Target, a winged helix-turn-helix transcriptional regulator from Lentzea tibetensis (possibly a single domain): MDVIGGKWRTVILAHLKEGTHTYGELRRKMPGISEKMFVQRLNELREAGLVGRTEVPPHVEYALTGEGRSLAPVLQALYDWGLTRMPT

Starting nanobody: QVQLQESGGGLVQPGGSLRLSCIASGRTSDILLIGWFRQVPGKERTFVSGILWGGDTTYYVNSVKGRFTISRDRAKNTVYLQMNSLKPEDTAVYYCAALNLNTFKLYWGQGTQVTVSS

The site is largely helical. The starting binder covers a hydrophobic strip formed by the target's Leu71, Val74, Leu75 and Leu78, with polar contacts to the target's Arg9, Gly66, Glu67 and Ser70. Structures and outcomes here are predictions, not measurements, and real binding may differ.

Numbering is sequential along each chain, not by an antibody scheme. Mutations are always in the binder, and each variant is compared with the template, the best design so far.

## Variant 1: R27A, L33G

This pair is predicted to weaken binding, and the model cannot place the variant reliably. In CDR1, Arg27 has no steady contact and Leu33 only grazes the target's Val74. Glycine may loosen the loop, but the two effects cannot be separated.

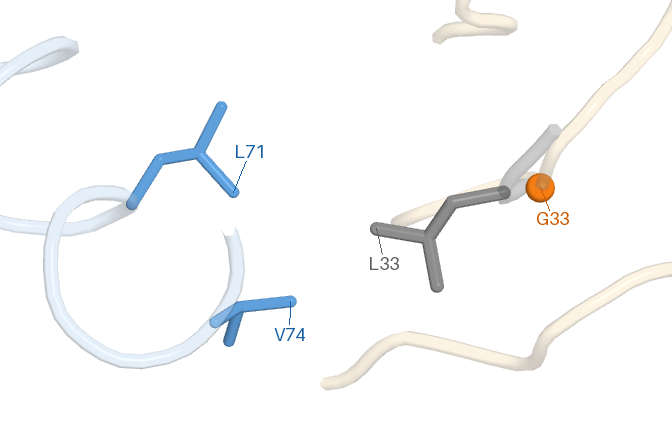
L33G laid onto the template's pose near the target's Leu71 and Val74, with the old side chain gray, the new one orange and target residues blue. The close-ups each come from a single predicted structure, whose polar contacts are dashed; the text counts only contacts that most of the models share.

## Variant 2: K105R

With K105R, computed binding is essentially unchanged. Both long, positive side chains rest on the target's Ala48 from CDR3. A new backbone hydrogen bond between the binder's Arg45 and the target's Glu67 brings no evident benefit, and the starting design remains the template.

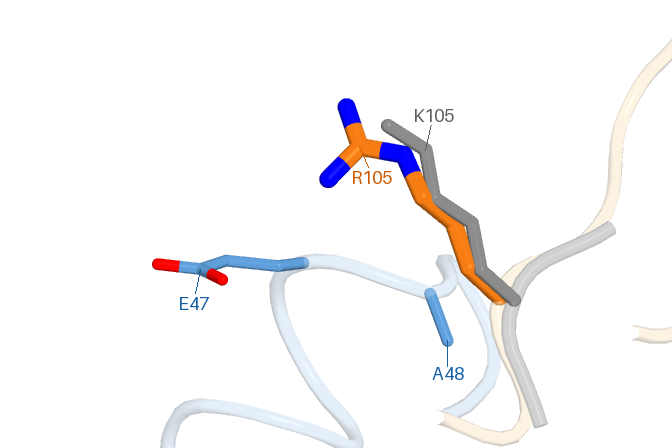
K105R beside the target's Glu47 and Ala48.

## Variant 3: F104W

F104W is expected to enhance affinity. In CDR3, Phe104 contacts only the target's Leu75, whereas tryptophan also reaches Gly6, Arg9, Thr10 and Leu45. The larger ring probably fills a pocket that phenylalanine leaves partly empty.

Elsewhere, the binder's Arg45 gains a backbone hydrogen bond to the target's Glu67, while the binder's Glu44 comes close to that same negative charge. This variant becomes the template.

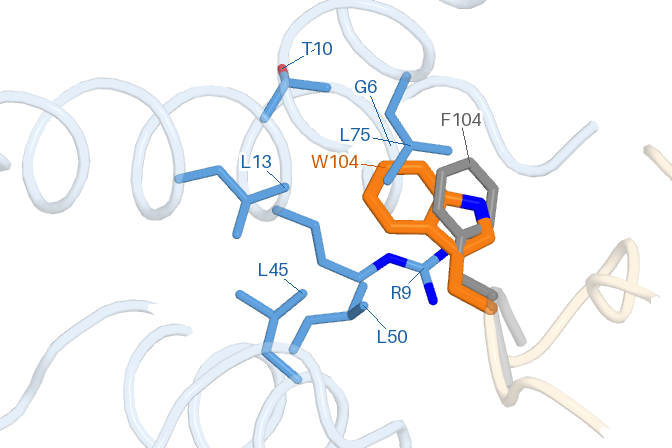
F104W among the target's Gly6, Arg9, Thr10, Leu13, Leu45, Leu50 and Leu75.

## Variant 4: L33N, L99D

Computed binding drops sharply with these two mutations, and no dependable pose emerges. Leu33 lightly touches the target's Leu71 and Val74, and Leu99 in CDR3 brushes its Leu71 and Leu75. Polar or charged groups plausibly pay a cost for shedding water beside this hydrophobic strip.

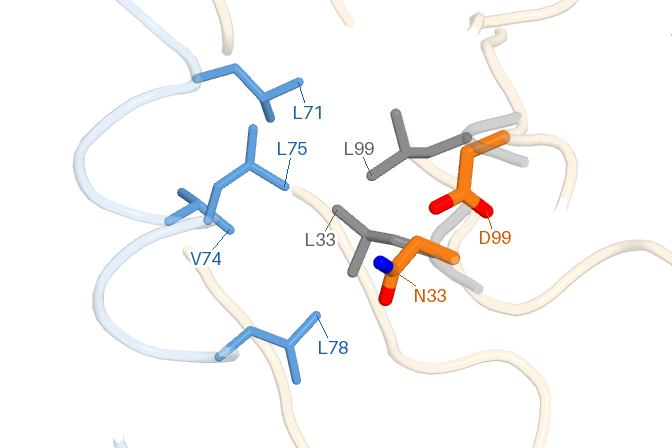
L33N and L99D laid onto the template's pose near the target's Leu71, Val74, Leu75 and Leu78.

## Variant 5: L32F, L52G, Y59D

Together these mutations are expected to hurt greatly, leaving the binder's position uncertain. In the template, Leu32 (CDR1) and Leu52 (CDR2) lie against the target's Leu78, and Tyr59 (CDR2) covers its Val74. Glycine and aspartate remove nonpolar surface while phenylalanine adds bulk, and any of them could contribute.

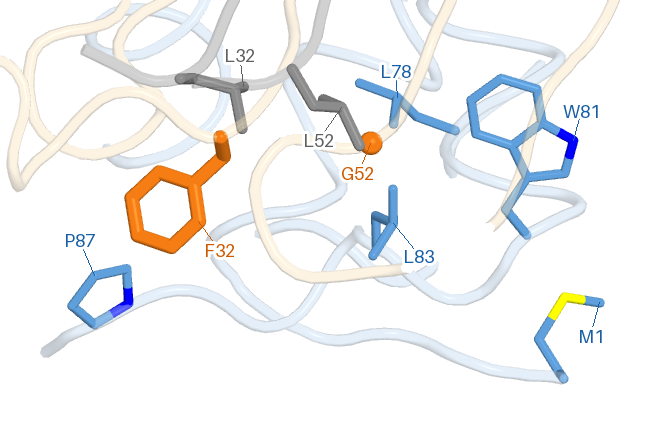
L32F and L52G with the target's Met1, Leu78, Trp81, Leu83 and Pro87.

## Variant 6: L33W, L106F

This variant is far inferior by the score and has no trustworthy pose. Leu106 in CDR3 sits against the target's Leu71, which Leu33 also skims. Both replacements remain hydrophobic, so crowding by the rings is a plausible cause.

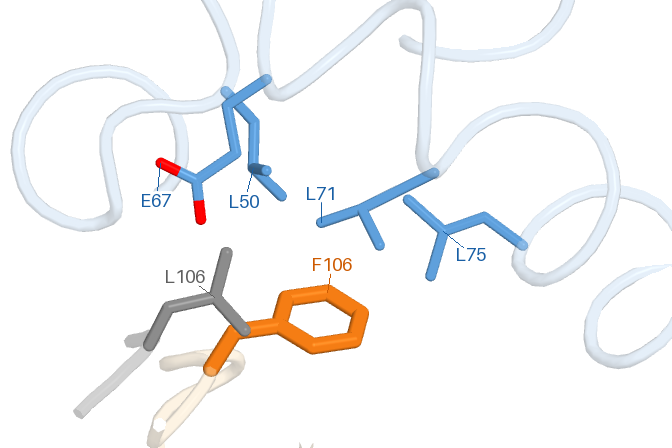
L106F near the target's Leu50, Glu67, Leu71 and Leu75.

## Variant 7: L32F, L52M

These mutations are predicted to weaken binding severely. Both original leucines contact the target's Leu78, and without them the model finds no convincing arrangement. The patch may depend on leucine's branched shape, although neither mutation is tested alone.

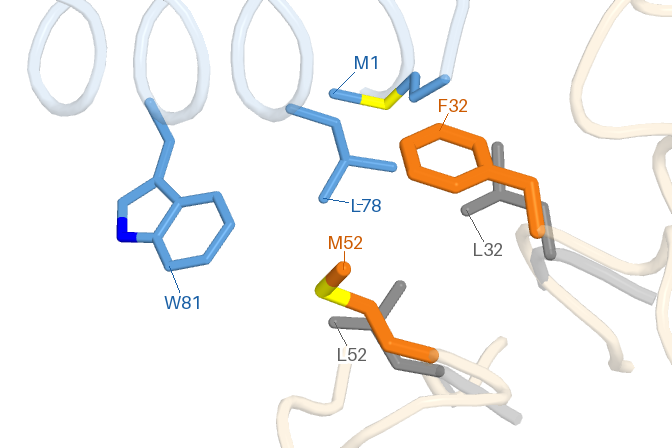
L32F and L52M near the target's Met1, Leu78 and Trp81.

## Variant 8: L99F

L99F is expected to reduce affinity. Leu99 makes only glancing contact with the target's Leu71 and Leu75, yet phenylalanine leaves the pose unresolved instead of extending that contact. A light contact evidently need not mean room for a ring.

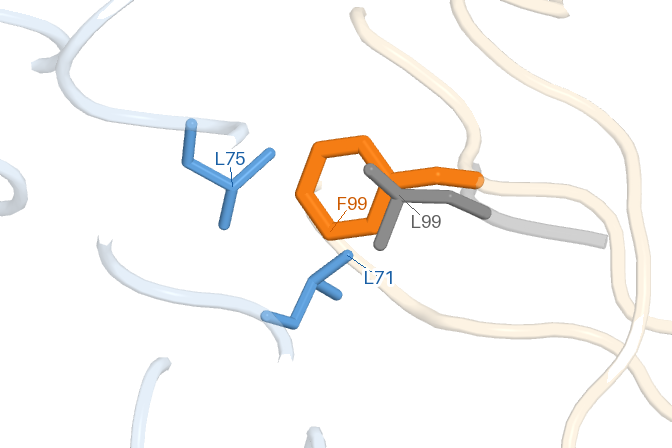
L99F beside the target's Leu71 and Leu75.

## Variant 9: L33F

With L33F alone, computed binding falls steeply and the placement becomes unreliable. Leu33's marginal contacts with the target's Leu71 and Val74 do not explain so large a loss. The ring may disturb the packing of the binder's own loops.

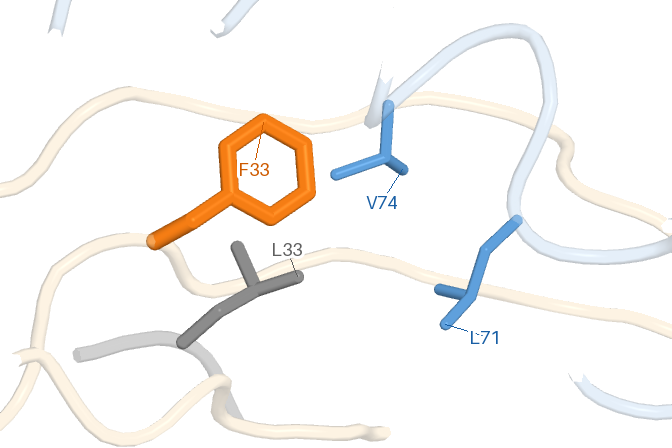
L33F beside the target's Leu71 and Val74.

## Variant 10: L33F, Y59K, L99A

This combination is expected to hurt badly, and its pose is uncertain. Lysine replaces the ring that covers the target's Val74 with a charged chain, and alanine shortens the side chain near its Leu71 and Leu75. Because L33F alone gives a large predicted loss, little can be inferred about either.

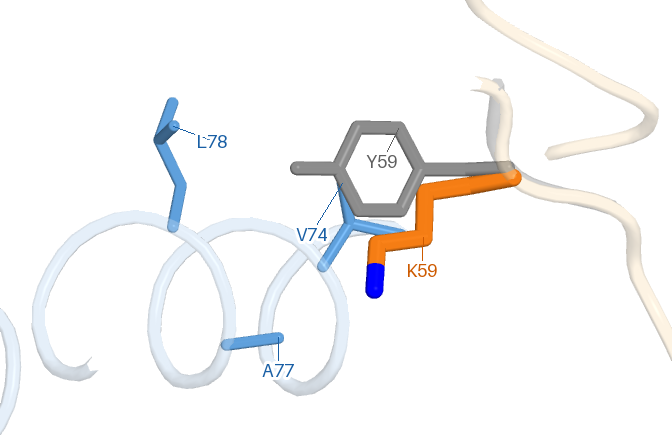
Y59K laid onto the template's pose near the target's Val74, Ala77 and Leu78.

## Variant 11: L32N, L99K, T103Q

A large loss of affinity is predicted, with no reliable complex. Asparagine and lysine replace leucines facing the hydrophobic strip, probably a poor match. Thr103 in CDR3 hydrogen-bonds to the target's Arg9 through a backbone link that glutamine could in principle keep, so its role is unclear.

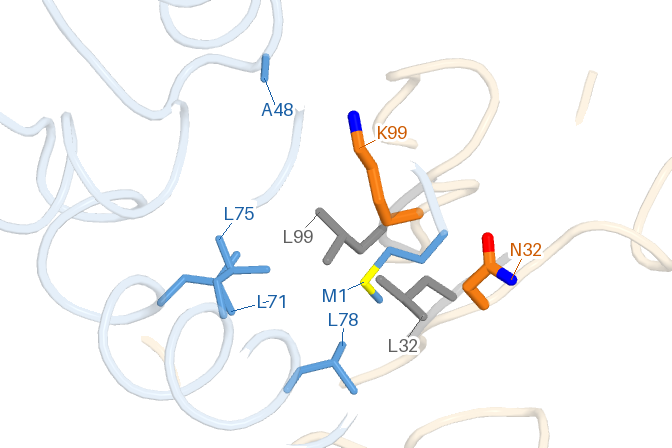
L99K and L32N laid onto the template's pose near the target's Met1, Ala48, Leu71, Leu75 and Leu78.

## Variant 12: L32M, L33M, Y59W

This variant is inferior by the score, although it keeps a defined pose. Met32 retains the contact with the target's Leu78, and Met33 and Trp59 each lie against both Val74 and Leu78. The binder's Leu52, however, loses its contact with Leu78. The new side chains may displace it, so added hydrophobic contact need not improve the fit.

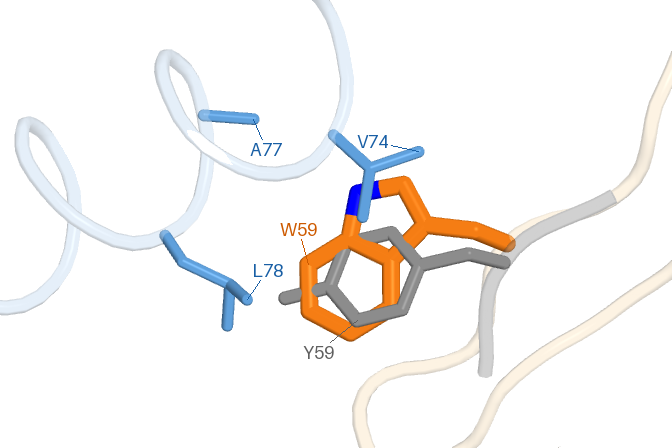
Y59W with the target's Val74, Ala77 and Leu78.

## Variant 13: L32Q, N102S, L106T

Computed binding goes down markedly, and the model settles on no clear placement. Glutamine and threonine replace the leucines that meet the target's Leu78 and Leu71, probably eroding the hydrophobic contact. Asn102 in CDR3 makes a backbone hydrogen bond with the target's Arg9, and serine's own effect is unknown.

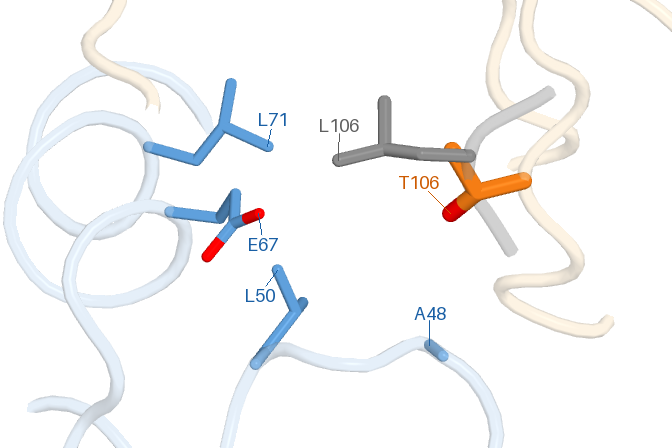
L106T near the target's Ala48, Leu50, Glu67 and Leu71.

## Variant 14: T57N, Y59T

These CDR2 mutations are predicted to strengthen binding, and the pose shifts. Thr57 has no steady contact, but Asn57 lies against the target's Trp81. Position 59 moves from the target's Val74 to its Ala77 and Trp81, and the binder's Leu33 now engages Val74 and Trp81.

In the framework, Phe37 trades the target's Glu67 and Leu71 for Ser70, and Glu44 loses its hydrogen bond to the target's Gly66. The smaller residue at 59 may let CDR2 settle against Trp81, though neither mutation can be credited alone. Both enter the template.

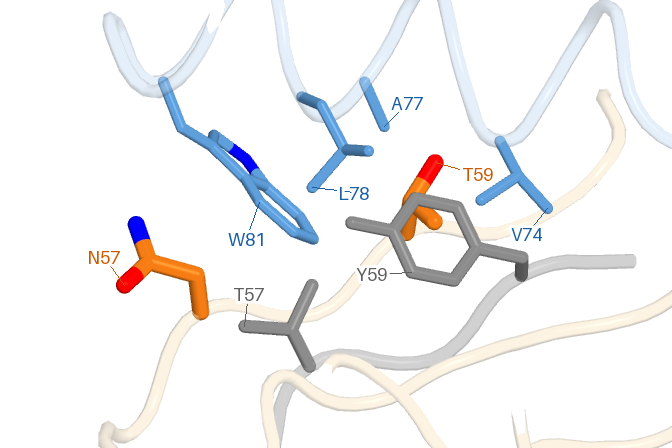
Y59T and T57N with the target's Val74, Ala77, Leu78 and Trp81.

## Variant 15: L52F, L101F

This pair is expected to reduce affinity greatly, and no credible pose results. Leu52 now sits against the target's Trp81 and Leu83, while Leu101 in CDR3 just reaches its Val3. Either ring could be too bulky for the shifted interface.

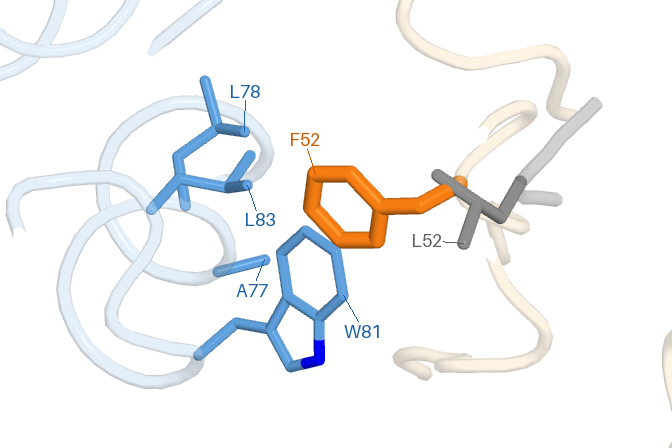
L52F near the target's Ala77, Leu78, Trp81 and Leu83.

## Variant 16: G54Q, L101E, K105R

This variant is superior by the score. Glu101 replaces a faint contact with the target's Val3 by a hydrogen bond to the backbone of its Met1. Position 54 in CDR2 makes no steady contact before or after, and Arg105 keeps lysine's contact with the target's Ala48.

The new hydrogen bond is a plausible source of the gain, since K105R was neutral earlier, but L101E is not isolated. All three mutations join the template.

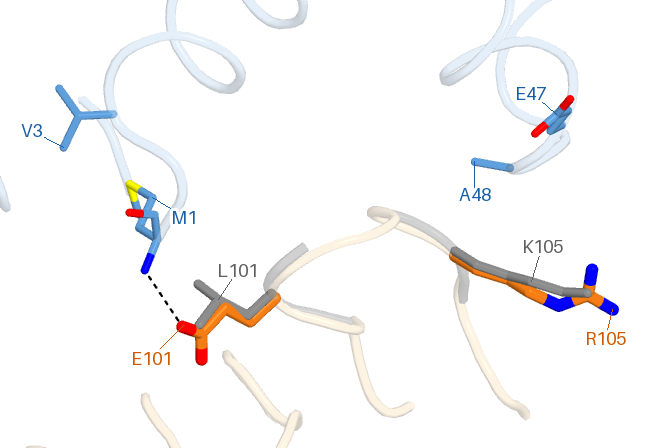
K105R and L101E with the target's Met1, Val3, Glu47 and Ala48.

## Variant 17: L52F

On its own, L52F is predicted to weaken binding substantially. Phenylalanine contacts the target's Leu78 instead of Trp81, and the pose shifts. The binder's Leu33 loses the target's Val74 and Trp81, while the binder's Phe37 and Glu44 return to Glu67 and Gly66, respectively. The ring appears to undo the arrangement reached in variant 14, and may also account for the loss in variant 15.

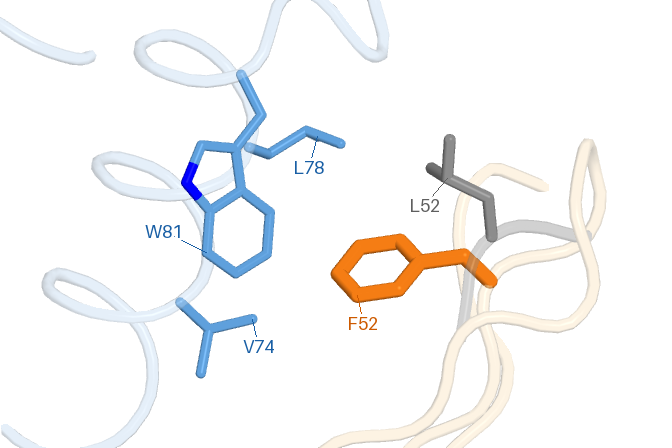
L52F with the target's Val74, Leu78 and Trp81.

## The final design

The best design is variant 16, which carries G54Q, T57N, Y59T, L101E, F104W and K105R. Its predicted binding is far better than that of the start, and the modelled interface is moderately confident.

Final sequence: QVQLQESGGGLVQPGGSLRLSCIASGRTSDILLIGWFRQVPGKERTFVSGILWQGDNTTYVNSVKGRFTISRDRAKNTVYLQMNSLKPEDTAVYYCAALNENTWRLYWGQGTQVTVSS

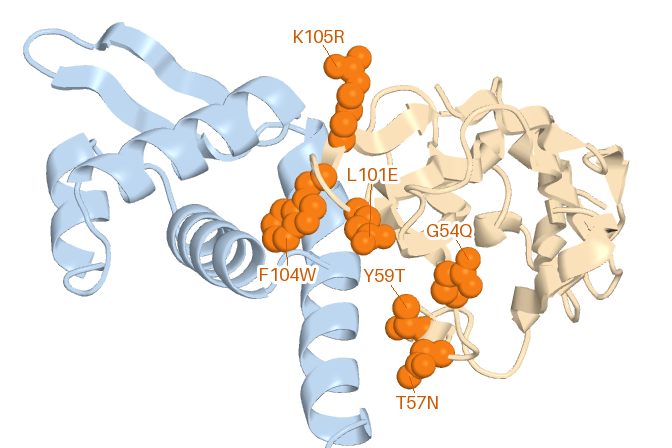
The final complex, with the target pale blue, the binder pale orange and side chains that differ from the start as orange spheres.

The predictions favor tryptophan at binder position 104, in the pocket lined by the target's Gly6, Arg9, Thr10, Leu13, Leu45, Leu50 and Leu75. This is the only gain traced to a single mutation. They also favor compact Asn57 and Thr59 beside the target's Trp81, and probably a hydrogen-bond acceptor at 101 facing its Met1. Lysine or arginine serves at 105.

Around these, the binder's Phe37 and Phe47 cover the target's Ser70, Pro73 and Val74. Its Glu44, Asn102 and Trp108 make polar contacts with the target's Arg69, Arg9 and Glu67, respectively.

Along the hydrophobic strip and Trp81, the predictions favor keeping leucine at binder positions 32, 33, 52, 99 and 106. Every variant that replaces one of them scores lower, though most carry several mutations. Phenylalanine at 33, 52 or 99 is individually disfavored, and polar or charged replacements for these leucines are probably also best avoided.